# A nanobody against an HPt domain-containing protein

The target is an HPt domain-containing protein from a BD1-7 clade bacterium.

Target sequence: MTQPTVDDLALKELRAIMGEDFQLLVDTFVQDSQVRIESIKQAIEGLDAEALRVAAHSFKGSALNLSAGKLTELCRQLEQKGRDGTLEGAAQILMDIRTEYDAVRAHLRAE

Starting nanobody, numbered sequentially along the chain: QVQLQESGGGLVQAGGSLRLSCAASGNIDYSLIMGWYRQAPGKEREFVAAILVIGSTKYADSVKGRFTISRDNAKNTVYLQMNSLKPEDTAVYYCASNFKHYWGQGTQVTVSS

Folding the sequences together gives this model.
């Protein structure tokens, strides 16, 4: 069962709309993602479920812009854990997020 | 969930102007891309304008020079200034955030001759 890192039809439309500004969009996403991943890490280390919810929610929103469905779903799972007031399993989901984010970044940089 | 609410539509004579607003409410998502789309009866929804969080703007060829998209970050609101309106601009106008992931309910714009 192979889920794409990014929805290529949606990405093609996005490239067509953005033209040369597509790289600016990708750079913005990469910079935002680095901040969000660090915020998630800090929330987990600090046992702060509300901070986890907020950071995961924001990262989910950013991933949606790029139609990065798998990354979006992992962020949704962390957001739900924060909503539920638990950190159980959050560290493993963050590791999965790092792996998926690397795949998304590589996909967006490859032409 | 992000909720989007459009306003500012209505009936206007050809050559006139309207300004549409789109306010985000509910849970706030980070949206790198906000945009406007429109759908005329019997046609597919089409791209009108987009604005990146950093301010860069894009327009469909059919509206360039007549429409201007802008945003007010303090109010989490996106605007579409529509000038020199034509009957072919008649459509329901939809606000979208997170590159077409969230949509408003639409606002009707009717341009009479």
């Amino acid at each position: 069962m192979t889920q794409p890192t990014v929805d290529d039809l949606a990405l093609k439309e996005l490239r067509a709309i953005m033209g040369e500004d597509f790289q600016l969009l990708v750079d913005t996403f990469v910079q935002d993602s680095q901040v969000r991943i660090e915020s998630i890490k800090q929330a987990i280390e600090g046992l702060d479920a509300e901070a986890l919810r907020v950071a995961a929610h924001s990262f989910k929103g950013s991933a949606l812009n790029l139609s990065a469905g798998k990354l979006t779903e992992l962020c949704r799972q962390l957001e739900q854990k924060g909503r539920d007031g638990t950190l159980e399993g959050a560290a493993q989901i963050l590791m999965d997020i790092r792996t998926e984010y690397d795949a998304v970044r590589a996909h967006l940089r490859a032409e | 969930q992000v909720q989007l609410q459009e306003s500012g539509g209505g009936l206007v004579q050809a050559g006139g102007s309207l300004r549409l607003s789109c306010a985000a409410s509910g849970n706030i998502d980070y949206s790198l891309i906000m945009g406007w789309y429109r759908q005329a009866p019997g046609k597919e929804r089409e791209f009108v304008a987009a604005i990146l969080v950093i301010g860069s703007t894009k327009y469909a060829d059919s509206v360039k020079g007549r429409f201007t998209i802008s945003r007010d970050n303090a109010k989490n609101t996106v605007y579409l200034q529509m000038n020199s309106l034509k009957p072919e601009d008649t459509a329901v106008y939809y606000c979208a955030s997170n590159f077409k992931h969230y949509w408003g309910q639409g606002t009707q714009v009717t341009v009479s001759s």

The structures and all effects on binding are presumably sensible estimates from computer modelling, and none was measured.

## The loops facing the target's M18 and N65

Trial 1 applied N27H+S31N+K58R+N98V to the starting nanobody, which served as the template, the best design so far. The predicted effect was strongly negative. In the template, K58 of CDR2 formed a salt bridge with target D21 and a hydrogen bond to the M18 backbone, while N98 of CDR3 bonded to the backbone of target G61. Valine has no side-chain group for such a bond, but the variant could not be placed reliably, so the cause remained open.

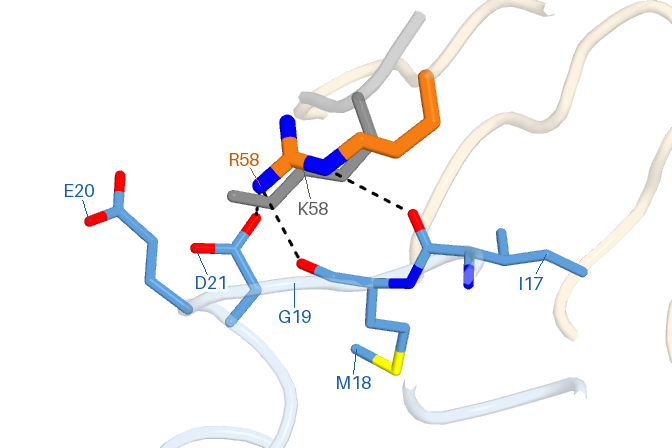
K58R beside target I17, M18 and D21, with the old side chain in gray, the new one in orange and target residues in blue. Dashes in these pictures mark polar contacts in a single prediction; the discussion ignores those that don't recur across predictions.

Trial 2, I28L+Y30D+L32F+N98R, had a large negative predicted effect. Binder L32 in CDR1 had rested against target L25, F29 and N65, with a backbone hydrogen bond to N65. The phenylalanine only grazed G61 and N65, binder D30 made no lasting contact, and binder I33 left target L25. Although R98 reached target G61 and L64, CDR1 seemed to have lost much of its hold.

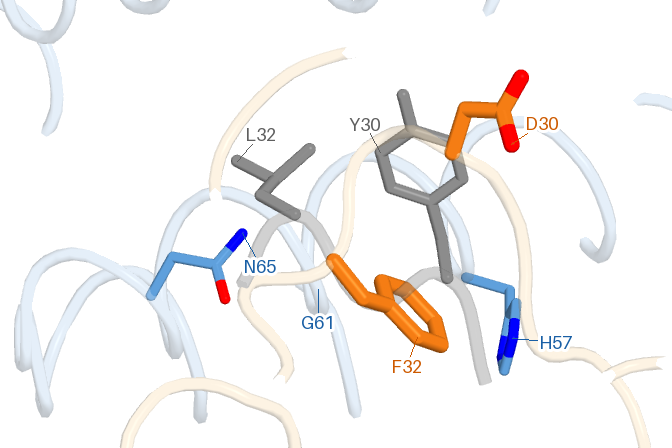
L32F and Y30D near target H57, G61 and N65, with the old binder overlaid on the new pose.

For trial 3, L32A+I33V+V53A+F99R, the predicted effect was also heavily negative. No dependable complex emerged. Binder L32 and I33 had covered target L14, L25 and F29, and F99 in CDR3 had lain against L14 and I17. Shrinking the first two and charging the third plausibly left this greasy surface without a partner.

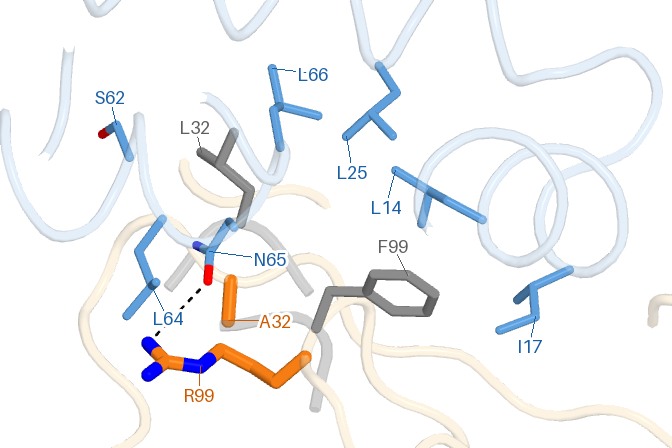
L32A and F99R with target L14, I17, L25 and N65.

Trial 4 tested Y30S+S31T+L52R+S56D, and the predicted effect was sharply negative. In CDR2, L52 had touched target M18, and S56 had hydrogen-bonded to target D21. The swaps would put a positive charge beside the methionine and an acid beside another acid. Either could be costly, though the pose was too uncertain to tell.

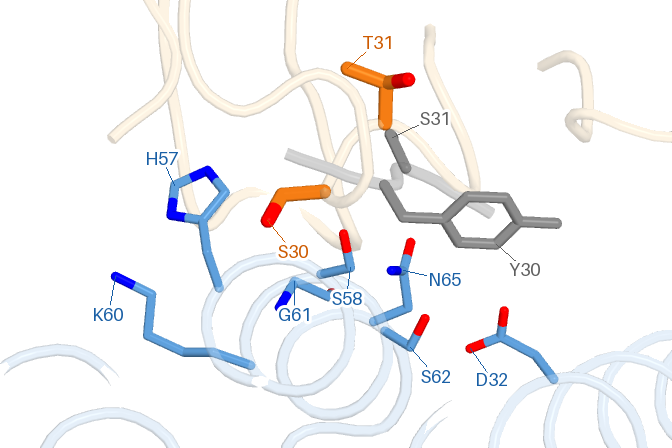
Y30S and S31T near target D32, S58, G61 and N65, with the variant overlaid on the earlier pose.

In trial 5, Y30T+K58Q gave a positive predicted effect and became the template. The tyrosine had brushed loosely over target residues including D32, R36 and S58. The compact threonine settled against target S58 and G61 and made a backbone hydrogen bond to N65. Binder Q58 gave up the salt bridge but hydrogen-bonded to both target D21 and the M18 backbone, suggesting that a charge was not essential there. Binder I33 shifted from target L14 and L25 to M18 and N65. The two swaps shared the credit.

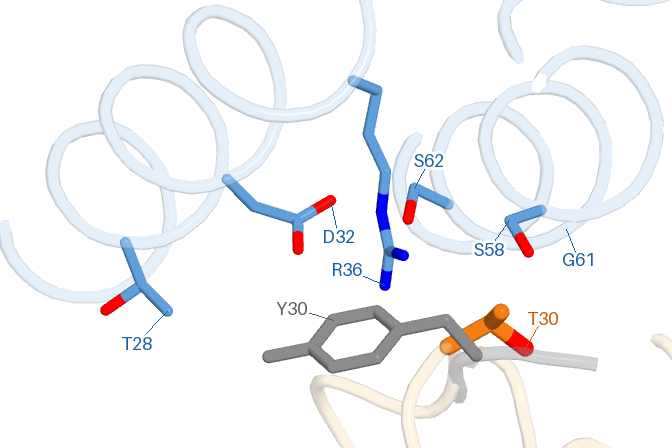
Y30T among target D32, R36, S58 and G61.

## The hydrophobic face around the target's L24 and L25

Trial 6 combined L32F+I54T+N98H, with a strongly negative predicted effect. Binder F32 only skimmed target N65 and lacked the leucine's backbone bond, while binder T30 lost its contacts with target S58, G61 and N65. In CDR2, the smaller, more polar T54 kept little of the isoleucine's contact with target L24. H98 lay against target G61 and L64, but CDR1 appeared to have slipped.

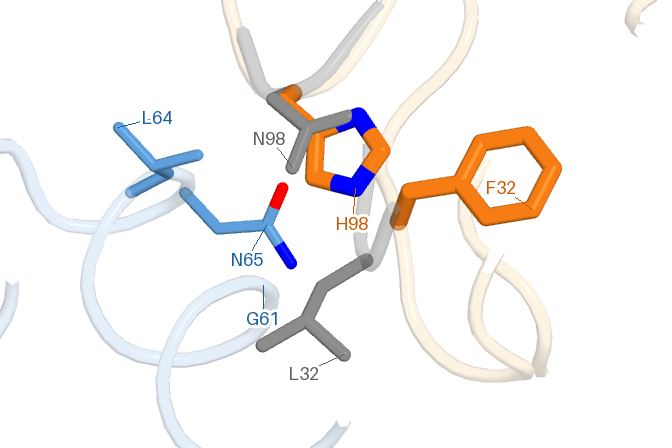
L32F and N98H near target G61, L64 and N65, with the old binder overlaid on the new pose.

The predicted effect of trial 7, L32G+L52H+F99M, was negative by a wide margin. Binder L32 had met target T28 and F29, L52 had met M18, L24 and L25, and F99 had spanned A10, E13, L14, I17 and N65. The swaps removed one side chain, made another polar and replaced a ring with a flexible chain. That probably eroded the hydrophobic center, although no trustworthy pose was available to confirm it.

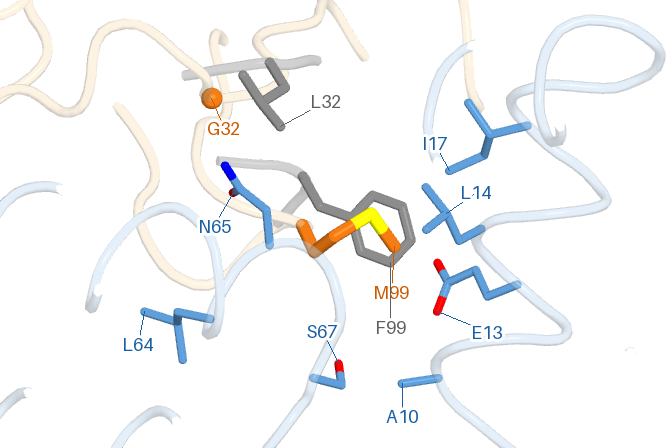
F99M and L32G with target A10, L14, I17 and N65.

## The rim at the target's L64 and H57

Trial 8, V53S+H101I, had a negative predicted effect. Binder residue 53 touched target T28 only lightly in either form, and I101 in CDR3 leaned on target L64 as the histidine had. The contacts did not explain the decline.

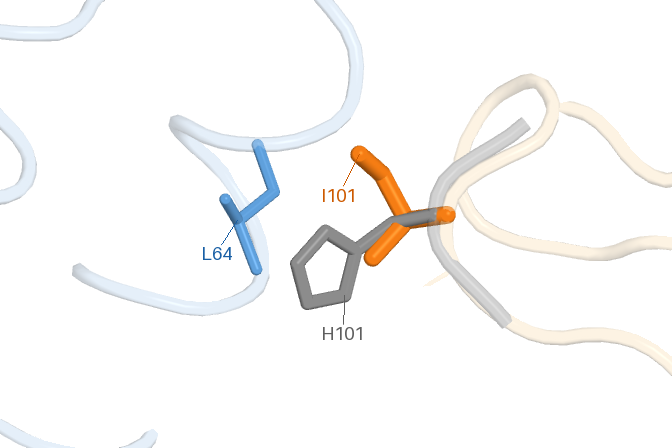
H101I next to target L64.

With N27V+T57S in trial 9, the predicted effect was about neutral, and the template was kept. Binder V27 traded the asparagine's hydrogen bond to target H57 for a nonpolar contact with the same residue. Binder residue 57 stayed at the fringe of target D21. Despite small rearrangements at binder T30 and Q58, both positions seemed tolerant of these swaps.

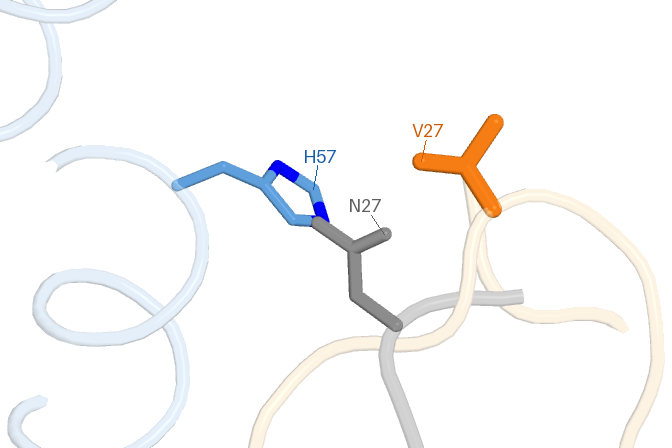
N27V next to target H57, with the old binder overlaid on the new pose.

## The surface between the target's F29 and L64

Trial 10 introduced I28A+L32F+S56A. The predicted effect was positive, and this variant became the template. Binder F32 kept the leucine's contacts with target T28, F29 and N65, including the backbone bond, and extended to D32 and S62. Binder I33 regained target L25, and A56 rested against target D21 in place of the serine's hydrogen bond.

L32F had fitted poorly in trials 2 and 6, so its fit evidently depended on the accompanying residues. Binder residue 28 had no lasting target contact before or after, but shrinking it may have let the loop accommodate the ring.

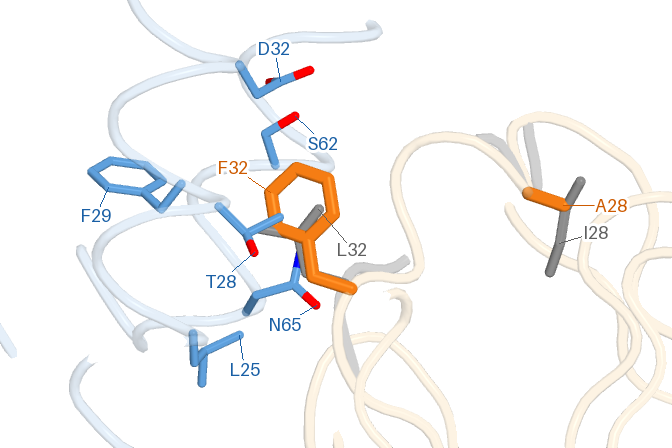
L32F and I28A with target T28, F29, D32, S62 and N65.

Trial 11, D29H+F32M+I54V+Y102R, produced a large negative predicted effect. Binder D29 had formed a salt bridge with target R36, whereas the histidine merely brushed target H57 and S58. Binder M32 kept much of the ring's footprint but lost the backbone bond to target N65. R102 in CDR3 abandoned the tyrosine's contact with target L64, while V54 still met L24. The losses at both ends of this surface probably outweighed new hydrogen bonds from binder N98 and H101.

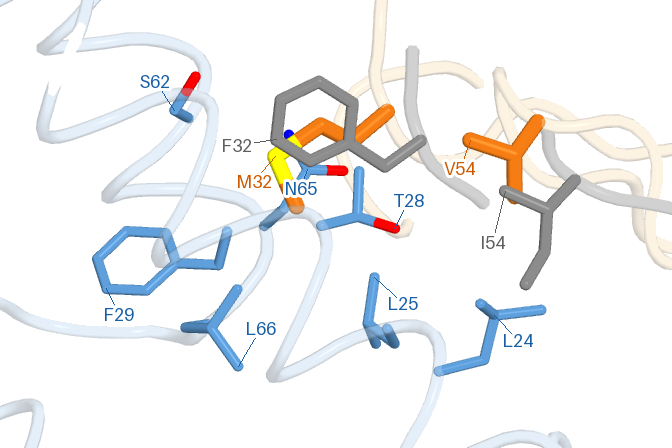
F32M and I54V with target L24, L25, F29 and N65.

For S31A+V53I+I54V+N98H in trial 12, the predicted effect was positive, and all four swaps entered the template. Binder H98 exchanged the asparagine's hydrogen bond to target G61 for close contact with G61, L64 and N65. Nearby, binder H101 gained a hydrogen bond to the target's L64 backbone and a contact with S67. A31, I53 and V54 touched the target only lightly, so a better-seated CDR3 was a plausible but unproven explanation. N98H and I54V had each appeared in a poorer variant, a reminder that a group's outcome need not apply to each member.

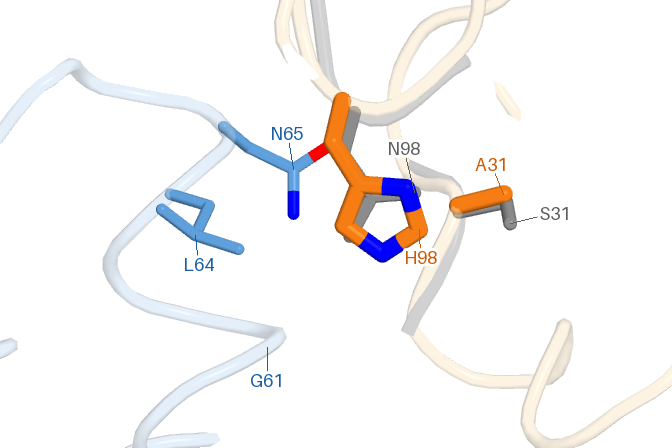
N98H and S31A beside target G61, L64 and N65.

## The target's G61 helix and D21 edge

Trial 13 made the swaps T30F+I33V+H98G, and the predicted effect was strongly negative. Binder F30 kept the backbone bond to target N65 but moved from S58 toward K60 and L64. G98, lacking a side chain, hardly reached target L64 and N65. Binder V33 exchanged target M18 for L14, and L52 lost L24. The large ring apparently could not make up for the missing histidine and the rearranged hydrophobic contacts.

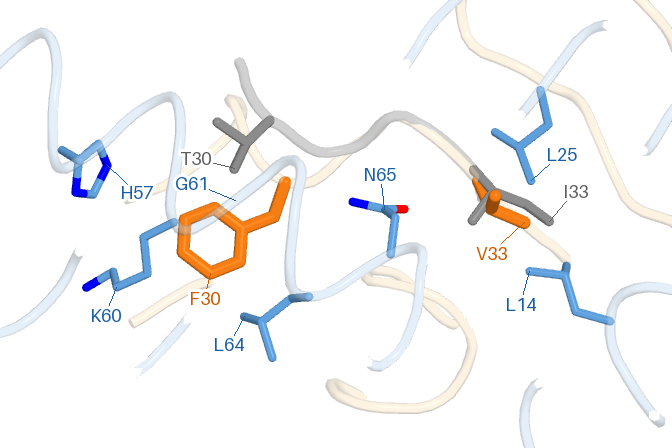
T30F and I33V with target L14, L25, K60, G61 and L64, with the old binder overlaid on the new pose.

A large negative predicted effect followed T30N+F32N+Q58F+F99M in trial 14. The variant found no convincing position on the target. It lacked the rings that had covered target F29, L14 and I17, and binder F58 could not make the glutamine's side-chain hydrogen bonds at target M18 and D21. Any of these losses could have mattered.

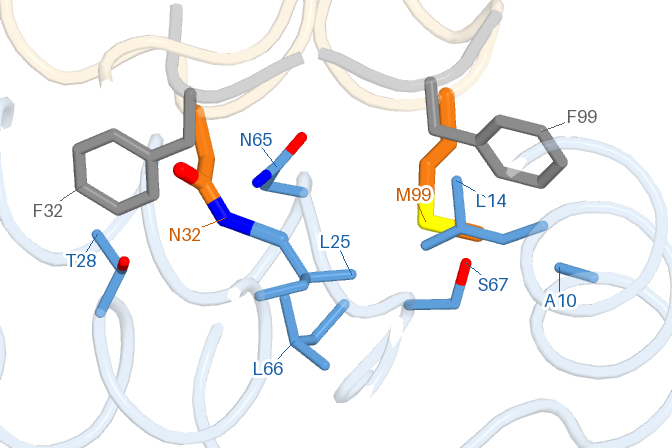
F99M and F32N with target A10, L14, L25, T28 and N65.

Trial 15, T30Y+F32L+Q58R+H98G, was predicted to have a strongly negative effect. Binder Y30 gained hydrogen bonds to target D32 and R36 but lost the backbone bond to N65. Binder L32 reached target L25 while giving up T28 and D32. R58 bonded to the backbone of target I17 and M18, and G98 again left target G61 uncovered. The new polar contacts seemed a poor exchange for the earlier fit.

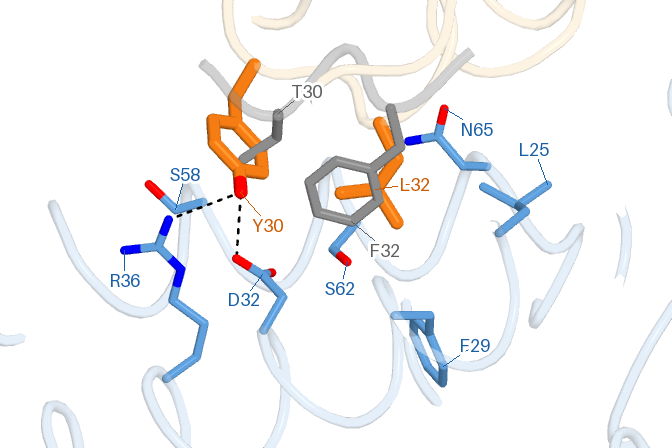
F32L and T30Y with target L25, F29, D32, R36 and N65.

Trial 16 used only Q58R+H98G, and its predicted effect was negative, though less so. Binder R58 formed a salt bridge with target D21 and kept the bond to the M18 backbone. G98 lost most of the histidine's contact, and binder H101 left target S67, which made the glycine the likelier cause. The comparison with trial 15 suggested that T30Y+F32L had carried an additional cost.

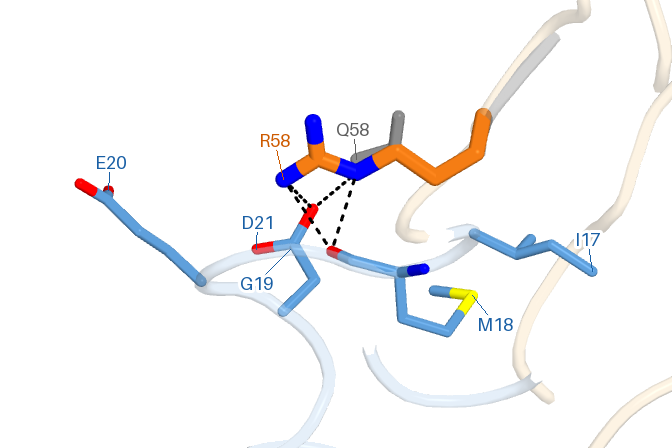
Q58R beside target I17, M18 and D21.

In trial 17, I33V+I53F+A56F+K100L had a heavily negative predicted effect. K100 in CDR3 had formed a salt bridge with target E13, which leucine cannot do. The new CDR2 rings may have crowded target D21 and T28, and valine shortened the side chain facing M18 and L25. With no reliable pose, these remained guesses.

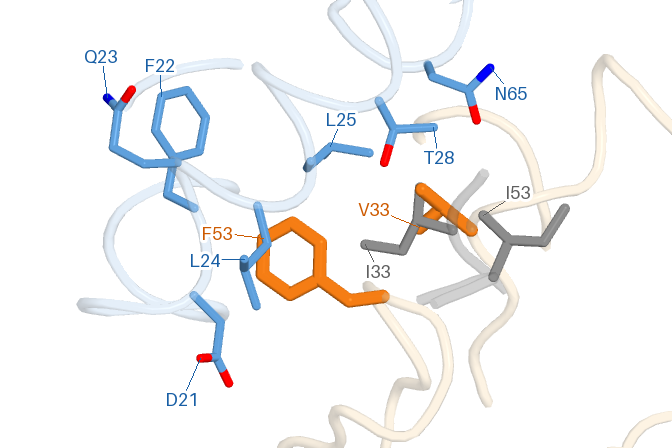
I33V and I53F near target D21, L24, L25 and T28, with the variant overlaid on the earlier pose.

## The complete interface

The best design was the template from trial 12, carrying I28A+Y30T+S31A+L32F+V53I+I54V+S56A+K58Q+N98H. It had a confidently modelled interface and was predicted to bind far better than the starting nanobody.

Final sequence: QVQLQESGGGLVQAGGSLRLSCAASGNADTAFIMGWYRQAPGKEREFVAAILIVGATQYADSVKGRFTISRDNAKNTVYLQMNSLKPEDTAVYYCASHFKHYWGQGTQVTVSS

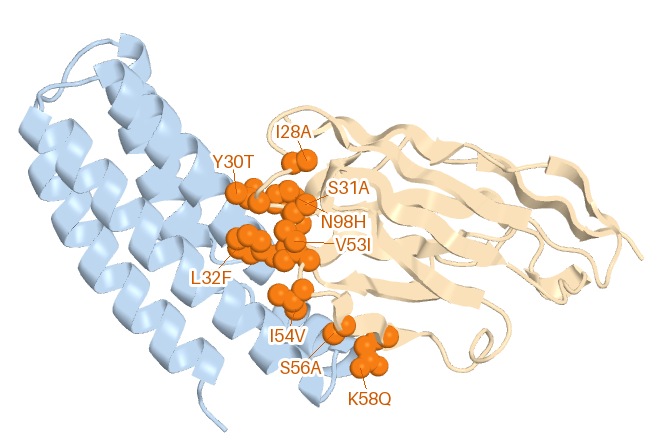
The whole final complex, with the target in pale blue, the binder in pale orange and side chains that differ from the start as orange spheres.

## What the target wants from a binder

The predictions favored hydrophobic side chains across the target's helical face: binder F32 at target F29, I33 and L52 at M18 and L25, and F99 and framework F47 at I17. Target N65 was the main polar anchor, bonding to the backbone of binder residues 30, 32 and 33. A compact threonine suited binder position 30, and phenylalanine suited position 32 in a loop that also carried T30 and A28.

Around target G61 and L64, the predictions favored rings at binder H98, H101 and Y102. At the edges they favored keeping the salt bridges from binder D29 to target R36 and from binder K100 to target E13. Near target D21, a neutral glutamine at binder position 58 and a small residue at 56 were enough.

The predictions argued against small or polar residues at binder position 32, replacing F99, glycine at 98, charges at 52 or 56, and large rings at 30 or 56. Every swap was tested in company, so these preferences are inferences from combinations. Across the trials, an extra hydrogen bond or salt bridge did not appear to repay a loss of close fit along the target's helices.